Client: The site on this bacterial ribbon-helix-helix domain-containing protein features its only tyrosine, beside a helix rich in acidic residues.

Target: MEKRSVSLAGHRTSVALEPEFWQAIDEIAAERGVSLAGLIAEIDRSRDETNLASALRLMVLARYRPSPGTGD

Starting antibody Fv: VH: QVQLVQSGAEVKKPGASVKVSCKAFGYTFTSYSIHWVRQAPGQGLEWVGWIYPFFGNARYAQKFQGRVTMTRDTSISTAYMELSRLRSDDTAVYYCARSHSSDGSIWLDYWGQGTMVTVSS VL: DIQMTQSPSSVSASVGDRVTIACQASQSISNYLNWYQQRPGKAPQLLIYKASTLQSGVPSRFSGSGSGTDFTLTINSLQPEDFATYYCQQSHKVPFTFGGGTKLEIK

Backbone model:
């Protein structure tokens, strides 16, 4: 597990993820041309009751898995 | 001692395909992305794309979309780049490189020796 | 695509000189800028990442500075082994474009 601190809405939040997920998240930020903090803030705002680490893992899995029945 | 060892030089005719291999040593292959970068003779460096071996997904520069495929075989720690419908302006040295990342930043810390691909009629 | 402009395209200098190479991005890339050295006939090697962080094993005579759009690689006390071509690369947004290169010739 690797911890990174990010500022979210004026609060410091520590997120722990497996290094493989951090690599994927850094790559997604670079695909979009946004900062790491900006990407995490977007996911934090759009998650419902899922904790932040789980929401980030789900974002990575959705990005890297084919969508059933939609193709794109 | 991280090392990336690439397959040997290739000579191809226009319209053919080429597949270059990149075998990784000295680190956990699935934990780092592999980028492909090419360099035409006497020219600068051009980014082709990347693959992340952990998930197997790849992304390509728009210029190569539809002609390039990046794959890997995790059982032998090897990445591949296949370029199809070759043209003379695809003549270049093709490098694989391992990427490291932090805080949204990405850099290529170890490079293969390069593979010369020559496309001529 | 983010365009990376290097200047000068070439430079001749003597051993012991200080050399500065510039790299300019067509839009802000924060500090997502890498520098590579390529000696003749060899693969590129990483010198600097995140604009100013020296890669392990790189001599301290190399330094990087800048953020936003304007970046600089400085070589203090040029050595004969520094004869090479130098490339910047942005890693802010795909595709990760390189500068056109700066060829450093040692007199």
């Amino acid at each position: 597990m690797e911890k990174r601190s990010v500022s979210l809405a004026g609060h410091r939040t520590s997120v722990a993820l497996e290094p493989e997920f951090w690599q994927a998240i850094d790559e997604i930020a670079a695909e979009r041309g946004v900062s790491l903090a900006g990407l995490i803030a977007e996911i934090d705002r759009s998650r419902d009751e899922t904790n932040l680490a789980s929401a980030l893992r789900l974002m990575v899995l959705a990005r890297y898995r084919p969508s059933p029945g939609t193709g794109d | 001692q991280v090392q990336l060892v690439q397959s040997g030089a290739e000579v191809k005719k226009p319209g053919a395909s080429v597949k270059v291999s990149c075998k990784a040593f000295g680190y956990t292959f699935t934990s780092y992305s592999i980028h492909w970068v090419r360099q035409a003779p006497g020219q600068g460096l051009e980014w082709v794309g990347w693959i992340y071996p952990f998930f197997g997904n790849a992304r390509y520069a728009q210029k190569f979309q539809g002609r390039v495929t990046m794959t890997r075989d995790t059982s032998i720690s090897t990445a591949y780049m296949e370029l199809s419908r070759l043209r003379s302006d695809d003549t270049a040295v093709y490098y694989c490189a391992r990427s490291h990342s932090s805080d949204g930043s990405i850099w290529l810390d170890y490079w293969g020796q390069g593979t010369m691909v020559t496309v001529s009629s | 695509d983010i365009q990376m402009t290097q200047s000068p395209s070439s430079v001749s200098a003597s051993v012991g000189d200080r050399v500065t190479i510039a790299c300019q991005a067509s839009q802000s890339i924060s500090n997502y800028l890498n520098w590579y050295q390529q000696r003749p006939g060899k693969a590129p090697q990483l010198l600097i990442y995140k604009a100013s962080t020296l890669q392990s094993g790189v001599p301290s005579r190399f330094s990087g500075s800048g953020s936003g759009t304007d970046f600089t690689l400085t070589i203090n006390s040029l050595q004969p082994e520094d004869f090479a071509t130098y490339y910047c690369q942005q890693s802010h947004k795909v595709p990760f474009t390189f500068g056109g290169g700066t060829k450093l010739e040692i007199k």

Consultant: Binder residues carry HC or LC for heavy or light chain, with sequential numbering along each; unprefixed residues are the target's. All structures and binding changes here are computed, not measured.

Client: HC Asp103 in CDR-H3 only grazes Arg4, Asp26 and Leu36. What does HC D103S do?

Consultant: Predicted binding is stronger, and this becomes the parent sequence. Serine is equally peripheral, and HC Ser99 and HC Ser101 lose hydrogen bonds to Gln23. Contacts don't explain the gain, though removing negative charge near Asp26 may help.

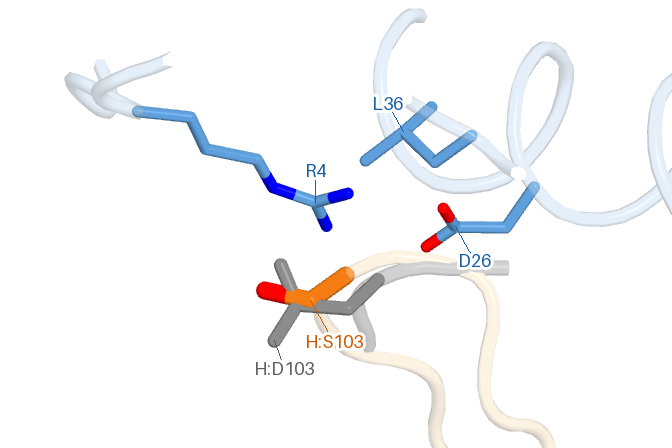
HC D103S near Arg4, Asp26 and Leu36, with the old side chain gray, the new orange and target residues blue. Dashes in these pictures mark polar contacts in a single prediction; the text goes by what most predictions agree on, which may be fewer bonds.

Client: And HC S33F/N57V/S102A with LC V94I? HC Ser33 hydrogen-bonds to Gln23 and Glu27, HC Asn57 to Tyr64, and LC Val94 to Ala30 through their backbones. HC Ser102 skims Arg4 and Asp26.

Consultant: By the model, this variant is far less likely to bind, and it has no reliable placement. Losing polar side-chain bonds is a plausible cause.

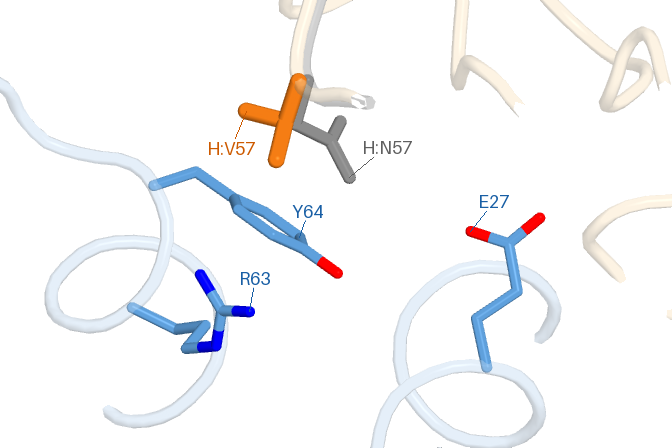
HC N57V overlaid on the parent sequence's pose, with Glu27, Arg63 and Tyr64.

Client: What about HC N57Y/S101R/S102Q/I106G? This also replaces HC Ser101, bonded to Asp26, and HC Ile106, resting against Glu27.

Consultant: Predicted affinity is much lower. No trustworthy pose emerges, so crowding by larger side chains and lost isoleucine packing are only guesses.

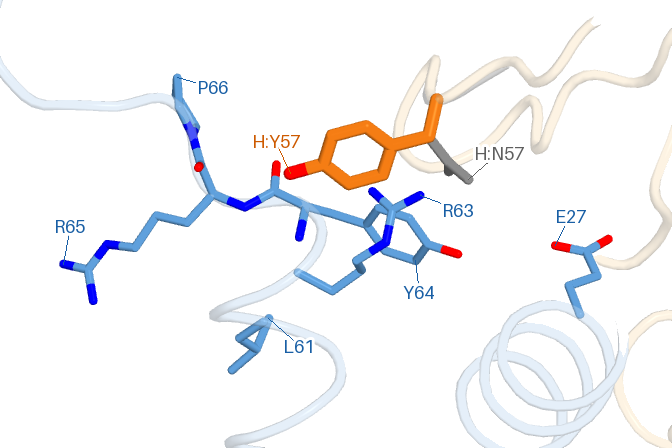
HC N57Y overlaid on the parent sequence's pose, near Glu27, Arg63 and Tyr64.

Client: HC Ser31 in CDR-H1 hydrogen-bonds to Glu20. How does HC S31R fare?

Consultant: It is predicted to stabilize the complex and is carried forward. Arginine lies against Pro19 and Glu20 and forms a salt bridge with Glu2, while HC Ser99 and HC Ser101 regain their Gln23 bonds. Reaching Glu2 with a positive charge probably helps.

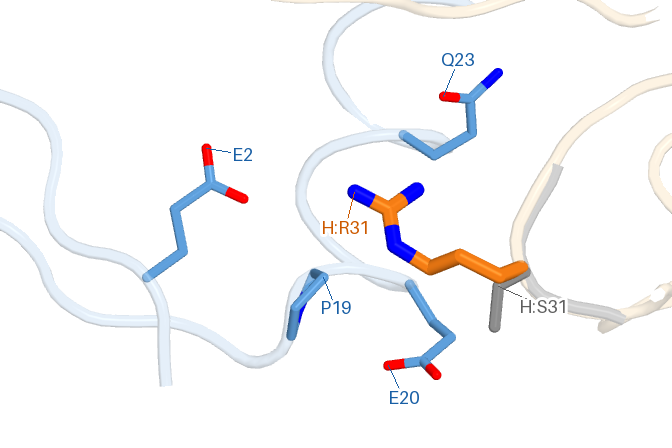
HC S31R with Glu2, Pro19 and Glu20.

Client: HC Tyr52 in CDR-H2 bonds to the Glu20 backbone and covers Glu20, Gln23 and Ala24. What happens with HC Y52I?

Consultant: Predicted binding is far weaker. Isoleucine meets Glu27 and Tyr64 instead, and HC Phe55 loses Leu61. The position seems to need a ring that can donate a hydrogen bond.

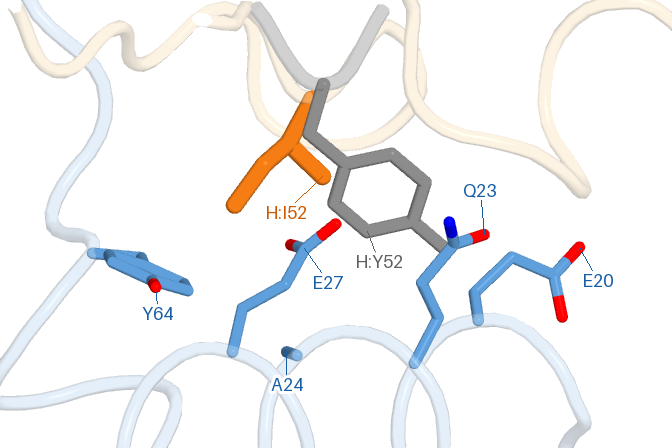
HC Y52I among Glu20, Gln23, Ala24, Glu27 and Tyr64.

Client: Consider HC N57W/S99T/S101N with LC H92S. In order, the old residues hydrogen-bond to Tyr64, Gln23, both Gln23 and Asp26, and the Gly33 backbone.

Consultant: The set is predicted to destabilize the complex greatly. HC Asn101 keeps its bonds, but HC Trp57 merely leans on Glu31 and Tyr64, while HC Thr99 and LC Ser92 hardly reach the target. Those losses may add up.

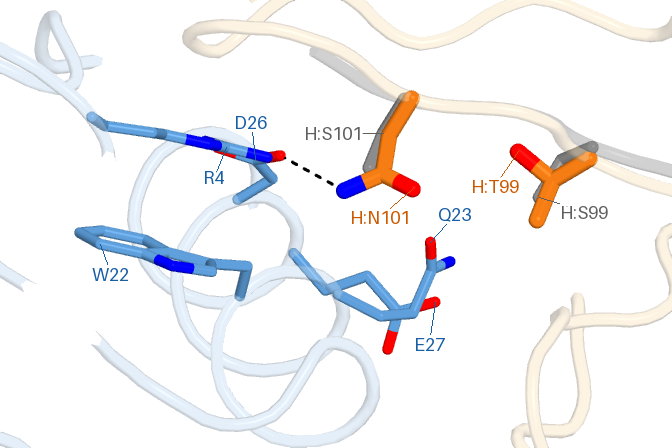
HC S99T/S101N near Gln23, Asp26 and Glu27.

Client: And HC R31M, replacing the arginine that touches Glu2, Pro19 and Glu20?

Consultant: Predicted affinity is lower, so arginine stays. Methionine retains only Pro19, suggesting that length cannot substitute for the salt bridge.

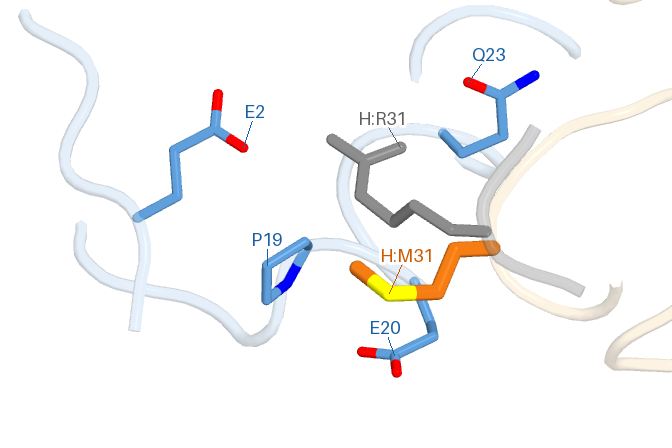
HC R31M with Glu2, Pro19 and Glu20.

Client: What of HC Y52H/P53T/W107L with LC H92L? HC Tyr52 holds the Glu20 backbone, LC His92 bonds to Gly33 and touches Val34, and the other two lack stable target contacts.

Consultant: This variant is more likely to bind, by the model, and becomes the parent sequence. HC His52 preserves tyrosine's contacts and adds Tyr64, LC Leu92 rests on Gly33, and HC Thr53 and HC Leu107 remain uninvolved. LC Tyr32 now meets Ser35 and bonds to the Leu36 backbone. HC Ser101 trades its Gln23 bond for Arg4, and HC Arg31 keeps only Pro19. The shifted fit may explain the gain, but no single mutation can be credited.

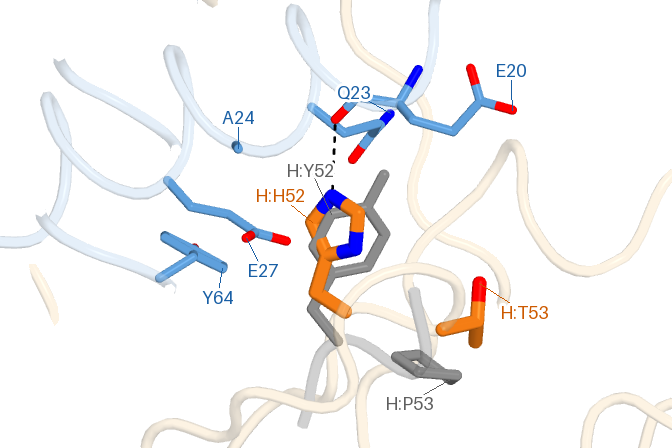
HC Y52H/P53T near Glu20, Gln23, Ala24 and Tyr64.

Client: How about HC S33N/R59S/S99D/S101G? HC Ser33 bonds to Glu27, HC Arg59 salt-bridges Glu31, HC Ser99 brushes Gln23, and HC Ser101 bonds to Arg4 and Asp26.

Consultant: Much weaker binding is predicted. HC Asn33 still bonds to Glu27, but the salt bridge and the bonds from HC position 101 vanish. Those losses, plus added negative charge near an acidic helix, probably hurt.

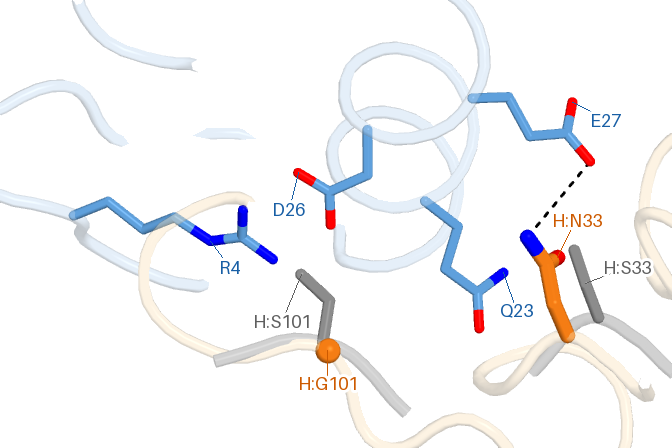
HC S33N/S101G with Arg4, Gln23, Asp26 and Glu27.

Client: With HC Arg31 lying against Pro19, what does HC R31S do?

Consultant: Predicted affinity is about the same, and the parent sequence stands. Serine scarcely reaches Pro19. With the Glu2 salt bridge already gone, arginine apparently has little advantage left.

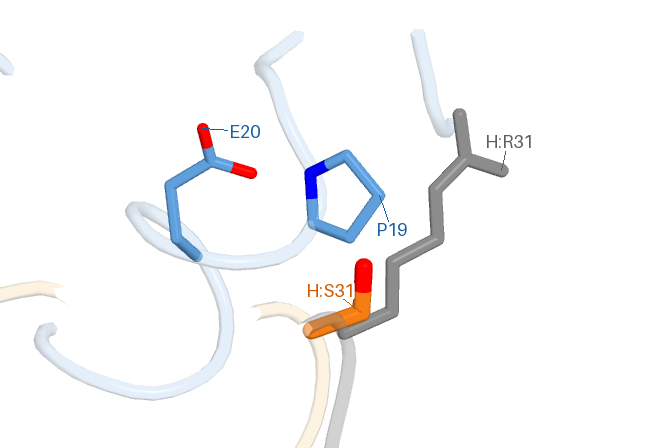
HC R31S beside Pro19 and Glu20.

Client: Take HC F55Y/R59Y with LC K93P/F96V. HC Phe55 nestles among Phe21, Val60, Leu61 and Tyr64, HC Arg59 pairs with Glu31, LC Lys93 touches Gly33, and LC Phe96 covers Ala30.

Consultant: The model finds binding far less likely and settles on no dependable arrangement. A hydroxyl in a hydrophobic patch, a missing salt bridge or a distorted CDR-L3 could each contribute.

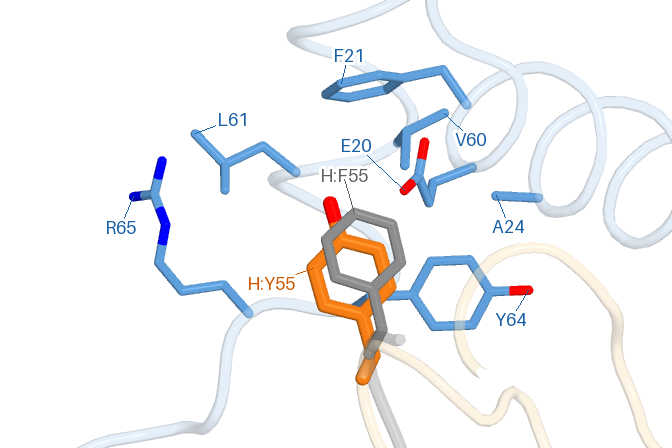
HC F55Y with Phe21, Val60, Leu61 and Tyr64.

Client: HC His100 just brushes Gln23. Does HC H100S matter?

Consultant: Predicted binding is essentially unchanged, and the mutation is not kept. Serine brushes Gln23 too, so this side chain seems to contribute little.

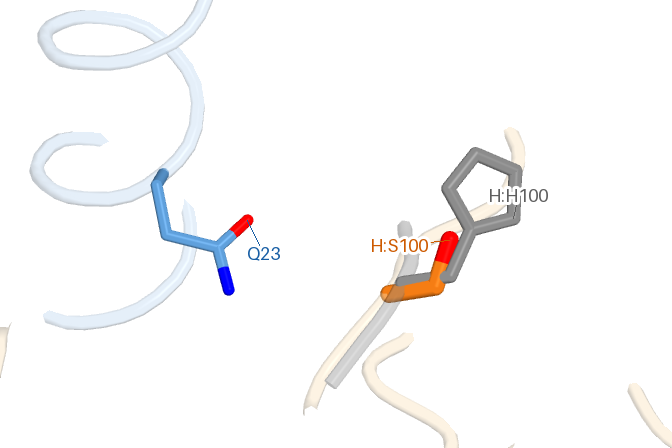
HC H100S beside Gln23.

Client: And HC T30Y/R31H/I106Y with LC Y32Q? The old HC residues respectively graze Glu20, touch Pro19, and lie across Asp26 and Glu27. LC Tyr32 engages Ser35 and Leu36.

Consultant: A large destabilization of the complex is predicted. HC Tyr30 meets Glu20, HC His31 keeps Pro19, and HC Tyr106 bonds to the backbones of Asp26 and Glu27, but LC Gln32 disengages. That loss may outweigh the additions, or the bulkier tyrosines may fit poorly.

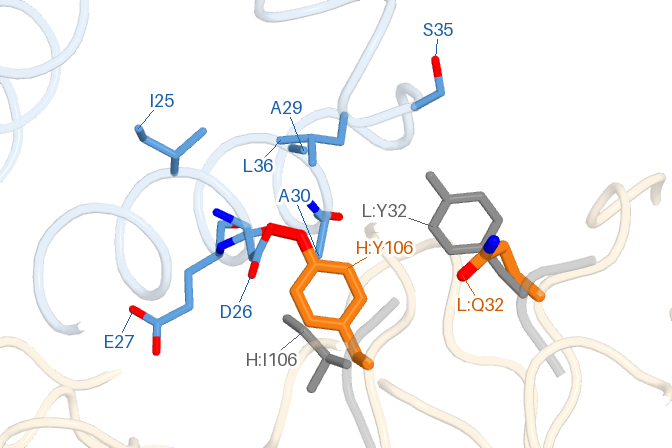
HC I106Y and LC Y32Q with Asp26, Glu27, Ala30, Ser35 and Leu36.

Client: HC R31S/H52Y/S103D with LC L92H restores starting residues. Currently HC Arg31 touches Pro19, HC His52 spans Glu20, Gln23, Ala24 and Tyr64, HC Ser103 skims Arg4 and Leu36, and LC Leu92 meets Gly33. What follows?

Consultant: Predicted affinity is far lower. Hydrogen bonds to Glu20, Gln23, Asp26 and Gly33 return, although HC Phe55 loses Phe21, so contacts explain this poorly. Since HC R31S alone is neutral, the other mutations are likelier causes, including the restored negative charge.

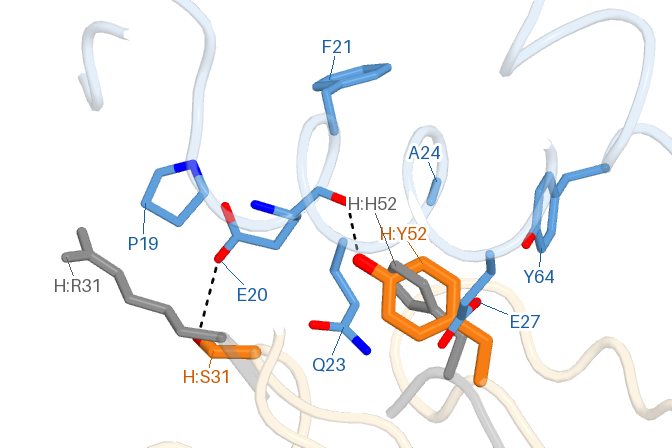
HC R31S/H52Y near Pro19, Glu20, Gln23 and Tyr64.

Client: What about HC N57Y/S99T/S101R with LC F96I? HC Asn57 touches Tyr64, HC Ser99 grazes Gln23, HC Ser101 bonds to Arg4 and Asp26, and LC Phe96 covers Ala30.

Consultant: Binding is predicted to be much weaker. HC Tyr57 shifts to Arg63 and HC Arg101 salt-bridges Glu2, while HC Thr99 and LC Ile96 lose touch and HC Ile106 leaves Asp26 and Glu27. A new charge pair apparently cannot repay the loosened hold on the helix.

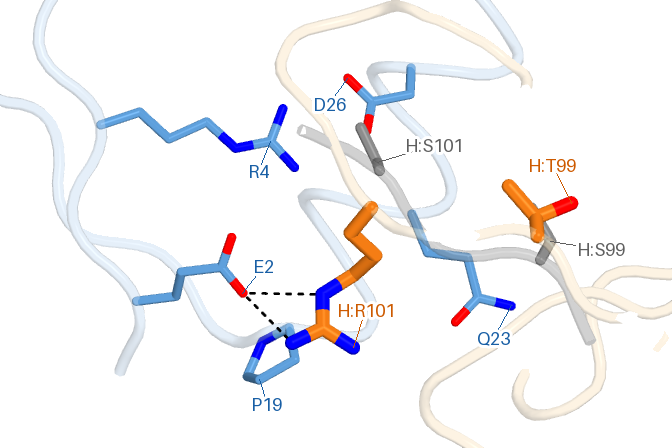
HC S99T/S101R with Glu2, Arg4, Gln23 and Asp26.

Client: Which design comes out best?

Consultant: The one carrying HC S31R/Y52H/P53T/D103S/W107L and LC H92L. Its predicted binding is far stronger than the starting design's, and its interface is modelled with confidence.

Final sequence: VH: QVQLVQSGAEVKKPGASVKVSCKAFGYTFTRYSIHWVRQAPGQGLEWVGWIHTFFGNARYAQKFQGRVTMTRDTSISTAYMELSRLRSDDTAVYYCARSHSSSGSILLDYWGQGTMVTVSS VL: DIQMTQSPSSVSASVGDRVTIACQASQSISNYLNWYQQRPGKAPQLLIYKASTLQSGVPSRFSGSGSGTDFTLTINSLQPEDFATYYCQQSLKVPFTFGGGTKLEIK

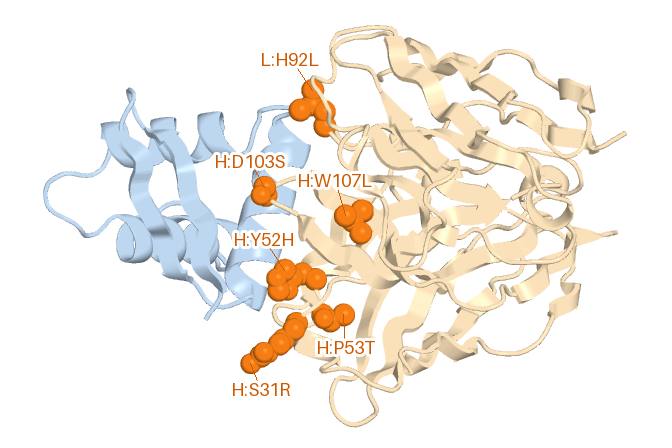
The final complex, with the target pale blue, the binder pale orange and side chains differing from the start as orange spheres.

Client: So what does this target want?

Consultant: The predictions favor a hydrogen-bonding ring at HC position 52 for the Glu20 backbone, and neutral serine over aspartate at HC 103. Arginine at HC 31 seems useful when it reaches Glu2.

Contacts and grouped mutations support the rest less directly. HC Phe55 supplies a hydrophobic ring for the patch around Tyr64, with compact HC Asn57 alongside. The acidic helix suits small donors at HC Ser33 and HC Ser101, positive HC Arg59 opposite Glu31, and nonpolar packing from HC Trp50, HC Ile106, LC Val94 and LC Phe96. LC Tyr32 offers a polar ring to Ser35 and Leu36. The predictions disfavor isoleucine at HC 52, acidic residues in CDR-H3 near the helix, and combinations that enlarge HC 57 and HC 101 or remove the Glu31 salt bridge.